Substitutions in a nanobody modelled against a Flavobacterium sorting domain

The starting design is a 123-residue nanobody that sits mainly against strands and adjoining loops of its target, the secretion system C-terminal sorting domain-containing protein of Flavobacterium aurantiibacter. All structures here are models, and every effect on binding is a prediction drawn from them rather than a measurement.

Target sequence: MRFQAENLSTTEVFSNESVLVKKSENLLKVQSELHEITTVEIFDIQGRLIDKKRGLNAREVTFSLSNITQVLLVKVTSNTGATATKKMIW

Starting nanobody sequence: QVQLQESGGGLVQAGGSLRLSCTASGRTSSIDLNGWFRQAPGKEREFVATVLRDEDYTDYADSVKGRFTISRDNAKNTVYLQMNSLKPEDTAVYYCAALIIDGGPDGDFYYYWGQGTQVTVSS

Co-folded model of the target and the binder:
């Protein structure tokens, strides 16, 4: 943890390993290990925006989504401005 | 960085069958999922079917469930769409798609598209 936090060459990188996306019933939970989250955007596989939350300052963000099985693309933006995208089967 | 080529389209009578193929070249190991989309004249492009590269997961538009089957041959970098019980409303240009996540430093996602293949179903 401390070693990774001290690597200045990667401070702008919001890696996929530092962001976790989980389903719990009808809740999609986005968790960030390294940085505060400012924006989360959820897209379907066509690239259409399903839901969005912005103006955040949180390590965990939750969405309530309908129970339609599909692949989601979850784009997460940190307080550093860096982004990461995770795919998941909903 | 990925190129896709569809084949197998054509003219078929209602109730008939066709199999579409999509062969990928370039950085094919980076593909996260493949899909088929279609566009009829005067309509927006619509989703038809998808298959994930690393998981046993497929999904279909309601309009094609039970009639269409997507499959993947990773050794040939080829994705297939078996279309059975075809209807006139299936007439469209069919596009193969490949989705790549983390296509750059922004951690974004990108679709790559084929040129399309025409499927025409006569009544």
């Amino acid at each position: 943890m401390r070693f990774q936090a001290e690597n200045l060459s990667t401070t702008e990188v919001f890696s996929n390993e530092s962001v976790l996306v989980k389903k719990s019933e009808n809740l999609l939970k986005v968790q960030s290990e390294l940085h505060e989250i400012t924006t989360v955007e959820i897209f379907d596989i066509q690239g259409r925006l399903i839901d969005k939350k912005r103006g955040l300052n949180a390590r965990e963000v939750t969405f309530s989504l309908s129970n339609i099985t599909q692949v989601l693309l979850v784009k997460v933006t940190s307080n550093t401005g860096a982004t990461a995208t995770k795919k998941m089967i909903w | 960085q990925v190129q896709l080529q569809e084949s197998g389209g054509g003219l078929v009578q209602a109730g008939g069958s066709l199999r579409l193929s999509c062969t990928a070249s370039g950085r094919t190991s980076s593909i996260d999922l493949n899909g088929w989309f279609r566009q009829a004249p005067g309509k927006e492009r619509e989703f038809v079917a998808t298959v994930l590269r690393d998981e046993d997961y497929t999904d279909y538009a309601d309009s094609v469930k039970g009639r269409f089957t997507i499959s993947r041959d990773n050794a040939k970098n080829t994705v297939y769409l078996q279309m059975n019980s075809l209807k006139p409303e299936d007439t469209a240009v069919y596009y193969c798609a490949a989705l790549i996540i983390d296509g750059g430093p922004d951690g974004d996602f990108y679709y790559y598209w084929g040129q399309g293949t025409q499927v025409t179903v006569s009544s």

Residues are numbered sequentially along each chain, not by an antibody scheme. The nanobody's CDR3 loop reaches target strand residues Phe43, Leu73, Lys75, Thr83, Thr85 and Lys87. CDR2 lies against the target's Thr69, Val71 and Ile89, while CDR1 meets Lys87. A target loop carrying Ile45 and Gln46 rests against CDR2, CDR3 and the nanobody's framework residues Phe37 and Phe47. Each round modifies the template, meaning the best design so far, and is compared with it. Substitutions are always in the nanobody.

Round 1 combines p.Leu99Asn, p.Asp106Asn and p.Tyr111His in CDR3, and the variant ranks lower. In the template, Leu99 packs against target Leu73, Asp106 hydrogen-bonds through its backbone to Thr83, and Tyr111 lies on Ile45 and Gln46 while bonding to the Ile45 backbone. The variant cannot be placed reliably, so its contacts are unknown. Loss of nonpolar surface is a plausible cause, but the three effects cannot be separated.

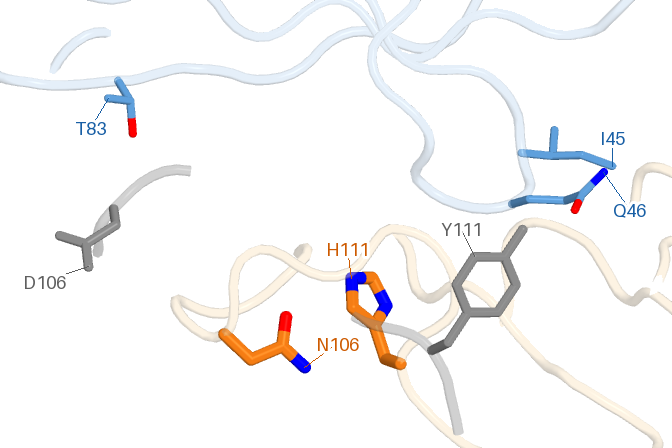
p.Tyr111His and p.Asp106Asn overlaid on the template pose near Ile45, Gln46 and Thr83, with old side chains gray, new ones orange and target residues blue. Each close-up shows one of several predicted models, with close polar atoms joined by dashes; the description keeps to bonds found in a majority of the models.

In round 2, p.Asp32Tyr in CDR1 weakens the modelled interaction. Asp32 rests against target Lys87 and forms a salt bridge with it. Tyrosine is bulkier and uncharged, so it could not preserve that pairing. This explanation is an inference, as the variant's position is uncertain.

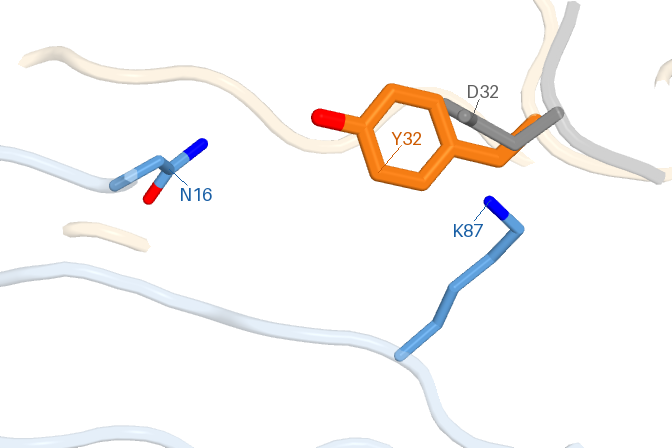
p.Asp32Tyr with target Asn16 and Lys87.

Round 3 joins p.Leu52Tyr and p.Tyr57Met in CDR2 with p.Asp108Tyr in CDR3, and computed binding goes down sharply. Leu52 and Tyr57 both cover target Val71 and Ile89, Tyr57 also touches Thr69, and Asp108 pairs with Lys75. The set reshapes a hydrophobic cluster and removes a complementary charge at once. No dependable binding mode emerges to show which matters more.

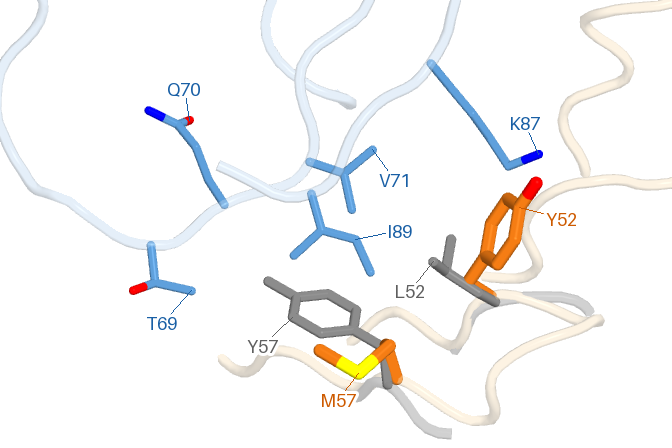
p.Tyr57Met and p.Leu52Tyr overlaid on the template pose near target Thr69, Val71 and Ile89.

Tested alone in round 4, p.Tyr57Glu is predicted to destabilize the complex severely. It replaces the ring lying over target Thr69, Val71 and Ile89 with a flexible, charged side chain. The model settles on no clear arrangement, but a carboxylate is probably a poor partner for this largely nonpolar patch.

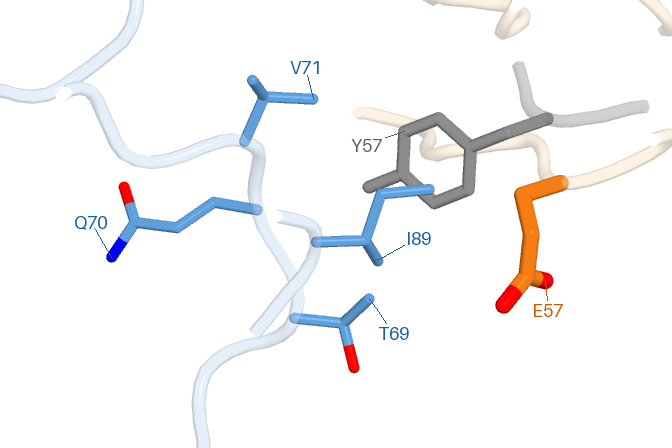
p.Tyr57Glu beside target Thr69, Gln70, Val71 and Ile89.

Round 5 introduces p.Asp32Trp in CDR1 with p.Thr50Ser and p.Glu55Leu in CDR2, and ranks far lower. The charge facing target Lys87 is removed again, Thr50 loses a methyl group beside Ile45, and Glu55, which only grazes Ile89, becomes hydrophobic. The new contacts are unresolved. The result agrees with round 2 without isolating position 32.

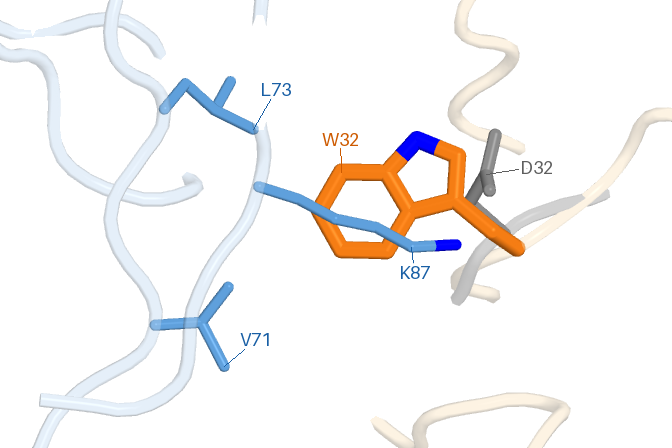
p.Asp32Trp near target Val71, Leu73 and Lys87.

With p.Thr50Trp, p.Leu52Tyr and p.Asp59Tyr, all in CDR2, the modelled interaction gets weaker in round 6. Thr50 already meets target Ile45 and Leu52 meets Val71 and Ile89, while Asp59 just brushes Thr69 and Gln70. Adding large rings may crowd this surface, although the docking is too uncertain to confirm it. The starting design remains the template.

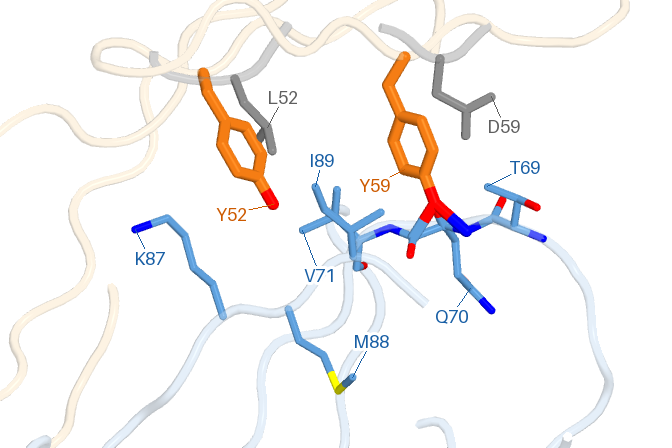
p.Leu52Tyr and p.Asp59Tyr near target Thr69, Gln70, Val71 and Ile89.

Round 7 makes p.Pro105Arg in CDR3, which is predicted to stabilize the complex. Neither proline nor arginine holds a consistent contact with the target in this comparison, but nearby Asp108 now packs against target Lys75. Removing the proline ring frees the backbone and may let the loop settle better, though the contacts do not establish this. The variant becomes the template.

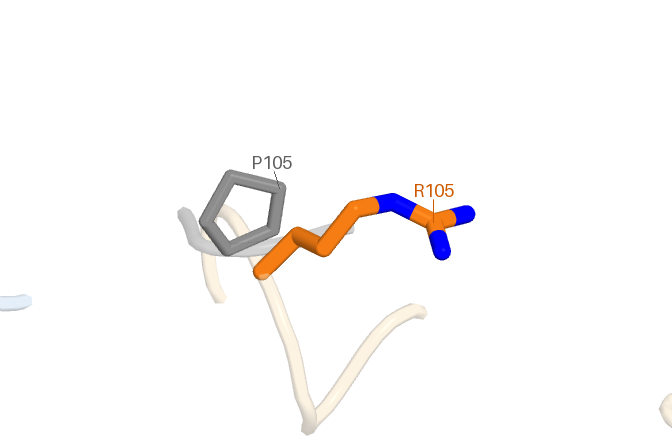
p.Pro105Arg, with no target residue close enough to be drawn.

In round 8, p.Gly107Ser in CDR3 leaves computed binding essentially unchanged. Gly107 hydrogen-bonds through its backbone to target Thr85. Serine still bonds to Thr85, adds bonds to Asn16 and Thr83, and packs against Ala84 and Thr85, while the nanobody's Arg105 gains a backbone bond with Thr83. The richer network brings no predicted advantage, perhaps because new hydrogen bonds partly replace ones made with water. Glycine is retained.

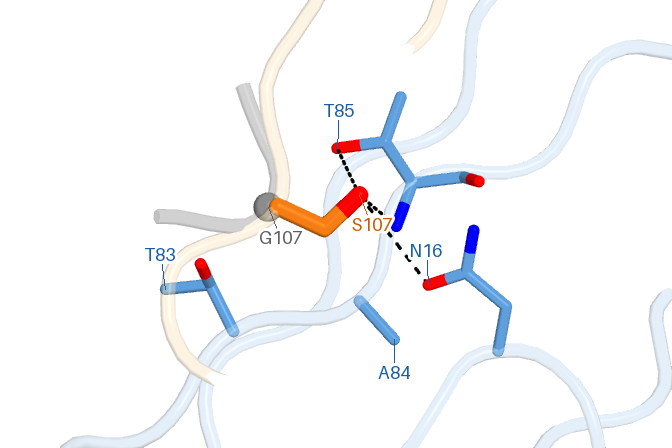
p.Gly107Ser with target Asn16, Thr83, Ala84 and Thr85.

Round 9 brings together p.Gly103Arg, p.Asp106Tyr and p.Phe109Trp in CDR3, and the modelled interaction gets much stronger. Arg103 lies against Asn16 in a target helix, which glycine scarcely reached. Where Asp106 had only slight contact with Thr83 in the template, Tyr106 bonds to it through its backbone and covers Gly81 and Ala82. Trp109 keeps the phenylalanine's contacts with Phe43 and Leu73 and extends to Gly47 and Thr85.

The loop's backbone pairing also changes: Arg105 and Gly107 now bond to the main chain of target Thr83, and Gly107 gives up its bond to the Thr85 main chain. Broader packing and closer pairing with this strand probably both help, but no single substitution can be credited. All three enter the template.

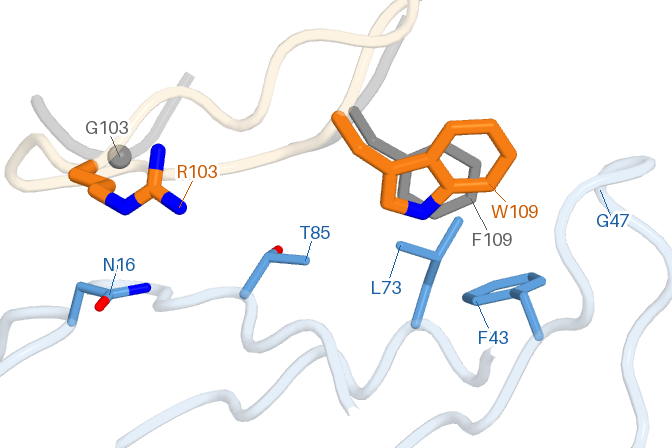
p.Phe109Trp and p.Gly103Arg with target Asn16, Phe43, Gly47, Leu73 and Thr85.

Round 10 applies p.Trp109Thr, and the design ranks much lower. Threonine touches only target Thr85, leaving Phe43, Gly47 and Leu73 out of its reach. Neighbouring contacts go too, including Tyr106 with Gly81, the Gly107 bond to Thr83 and the packing of Asp108 on Lys75, and a new contact between Leu52 and Lys87 does not compensate. The large ring appears both to cover a hydrophobic surface and to brace CDR3.

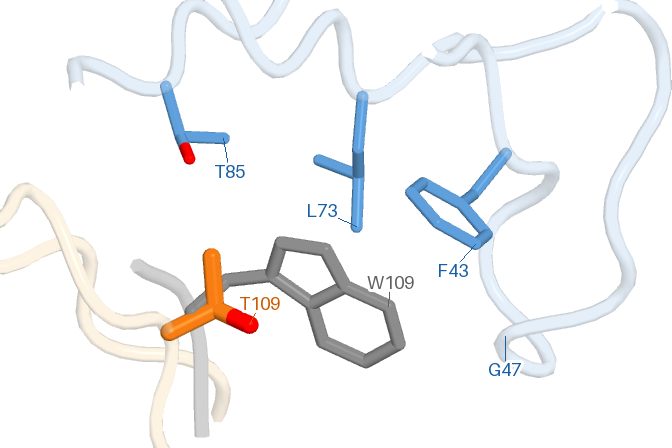
p.Trp109Thr with target Phe43, Gly47, Leu73 and Thr85.

For the CDR3 set p.Tyr106Phe, p.Asp108Ile and p.Tyr111Arg in round 11, computed binding goes down steeply. The nanobody shifts on the target. Phe106 no longer covers Gly81 and Ala82, Ile108 moves onto Phe43, Gly47 and Leu73 in place of the Lys75 salt bridge, and Arg111 loses the tyrosine's hold on Ile45. The nanobody's Leu33 and Asp59 take over from Phe47 at Ile45, while Leu52 and Tyr57 leave Ile89. The new hydrophobic contacts thus come with a disrupted interface that cannot be traced to one substitution.

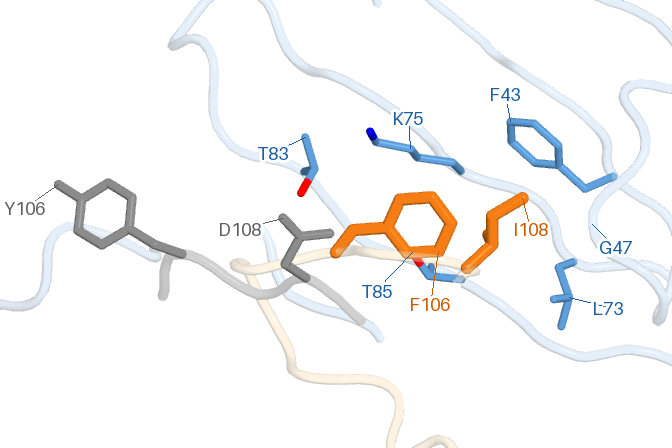
p.Tyr106Phe and p.Asp108Ile near target Phe43, Leu73, Lys75 and Thr83, with the template overlaid on the new pose.

In round 12, p.Asp108Glu is predicted to destabilize the complex. Glutamate keeps the salt bridge with target Lys75 but not the packing against it. Tyr106 loses Gly81, while Leu52 gains Lys87. Charge alone therefore seems insufficient, and the shorter aspartate may hold the loop at a better distance.

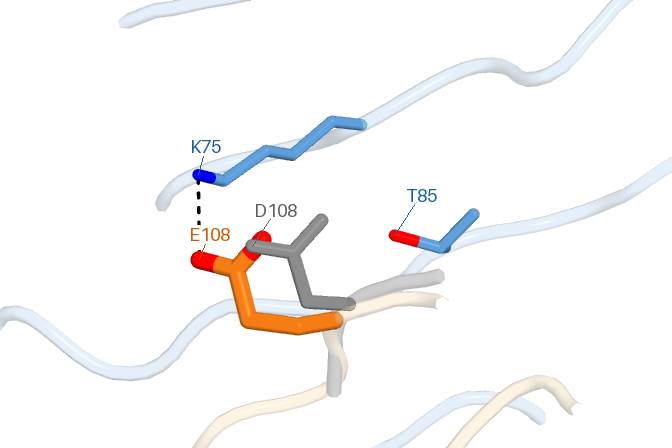
p.Asp108Glu with target Lys75 and Thr85.

Round 13 combines p.Leu99Trp, p.Tyr106Asp and p.Gly107Ile, and the modelled interaction becomes far weaker. These changes enlarge the side chain on target Leu73, remove the ring from Gly81 and Ala82, and put a branched residue where the backbone bonds to Thr83 and Thr85. Crowding and lost packing could each contribute, but the variant has no trustworthy placement.

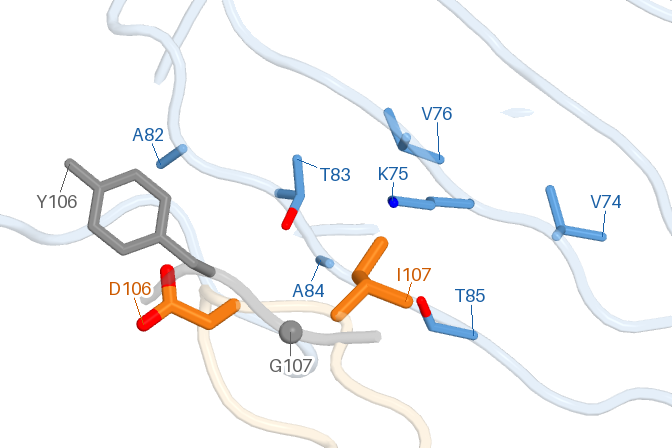
p.Gly107Ile and p.Tyr106Asp overlaid on the template pose near target Lys75, Ala82, Thr83 and Thr85.

The single substitution p.Leu99Gly in round 14 ranks far below the template. It deletes the side chain that meets target Leu73, a residue also covered by Trp109. The resulting complex is poorly defined. A gap in the hydrophobic cluster, or greater flexibility at the base of CDR3, could account for the drop.

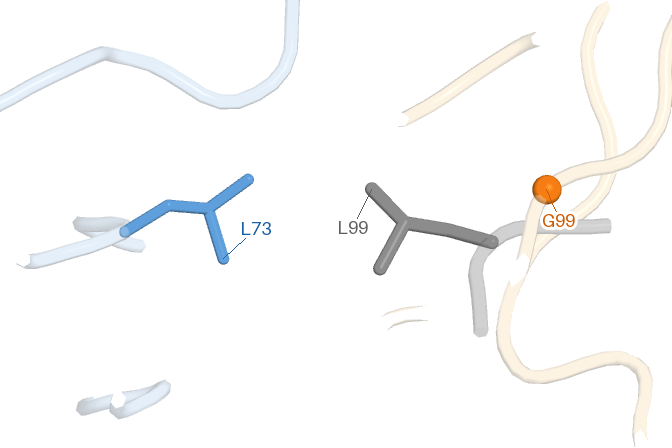
p.Leu99Gly opposite target Leu73.

Round 15 tests p.Tyr57Leu, p.Tyr106Phe and p.Gly107Leu, and computed binding goes down heavily. Position 57 loses the ring now lying on target Gln70, Val71 and Ile89, position 106 loses its hydroxyl, and position 107 gains bulk beside Thr83 and Thr85. As in round 13, a large residue at 107 may obstruct the backbone pairing, but the uncertain structure and accompanying changes leave this open.

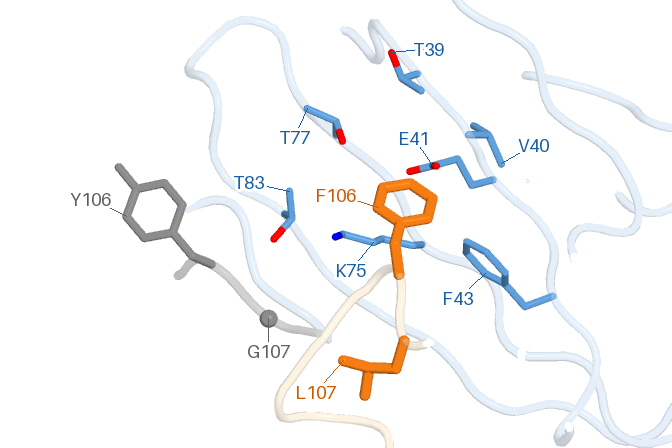
p.Tyr106Phe and p.Gly107Leu overlaid on the template pose near target Glu41, Phe43, Lys75 and Thr83.

In round 16, p.Asp108Tyr on its own ranks lower. The salt bridge and packing with target Lys75 disappear, and tyrosine finds no lasting contact in exchange. Leu99 also leaves Leu73, and Tyr106 leaves Gly81 and Ala82. Together with round 12, this suggests that a short acidic side chain helps position the surrounding loop.

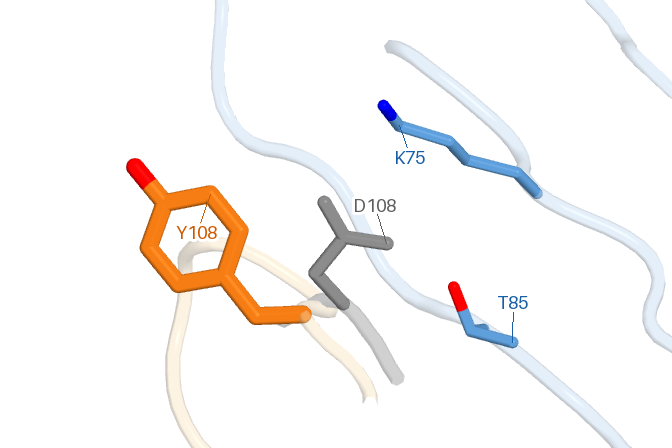
p.Asp108Tyr with target Lys75 and Thr85.

Round 17 makes p.Tyr57Phe, and the design ranks about level with the template. Phenylalanine stays on target Val71 and Ile89 and touches Thr69 instead of Gln70. The nanobody's Phe37 gains Gln46 as Glu55 loses Ile89. Set against round 4, this implies that the ring matters more than the hydroxyl. Tyrosine is retained.

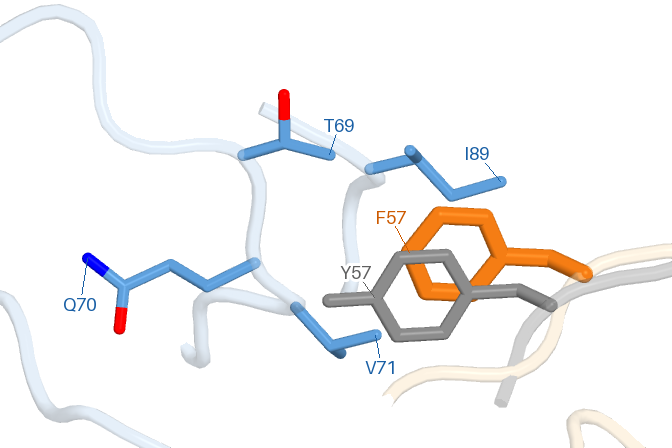
p.Tyr57Phe with target Thr69, Gln70, Val71 and Ile89.

The best design overall is the round 9 template, carrying p.Gly103Arg, p.Pro105Arg, p.Asp106Tyr and p.Phe109Trp. It ranks far above the start, and its interface is predicted with confidence. In its model, Arg105 also touches target Val13, and Asp32 rests on Lys87 without a clear salt bridge.

Final nanobody sequence: QVQLQESGGGLVQAGGSLRLSCTASGRTSSIDLNGWFRQAPGKEREFVATVLRDEDYTDYADSVKGRFTISRDNAKNTVYLQMNSLKPEDTAVYYCAALIIDRGRYGDWYYYWGQGTQVTVSS

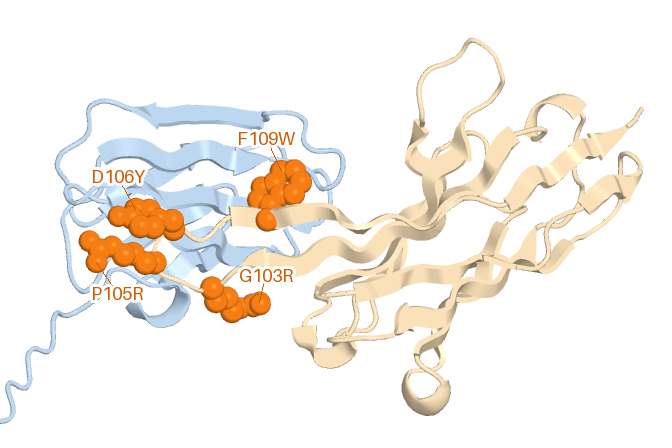
The final complex, with the target pale blue, the nanobody pale orange and side chains that differ from the start as orange spheres.

For this target, the predictions favor a CDR3 that pairs its backbone with the strand at Thr83 and Thr85 and covers the hydrophobic surface at Phe43 and Leu73. That calls for a large aromatic residue at nanobody position 109, leucine at 99, glycine or serine at 107, and arginine rather than proline at 105. Arg103 against target Asn16 and Tyr106 over Gly81 and Ala82 belong to the preferred combination, though neither is tested alone. Target Lys75 is best matched by aspartate at 108, and aspartate at 32 is preferred beside Lys87. The Val71 and Ile89 patch suits tyrosine or phenylalanine at 57. Leu52 on that patch, Ile101 on Thr85 and Lys87, and Phe47, Thr50 and Tyr111 around Ile45 complete the interface, although their individual contributions are not isolated.

The predictions disfavor cutting back the side chains at 99 or 109, placing an acid at 57, lengthening the acid at 108, and replacing either Asp32 or Asp108 with tyrosine. Bulky residues at 50, 52 and 107 also warrant caution, although the evidence against them comes only from combined substitutions.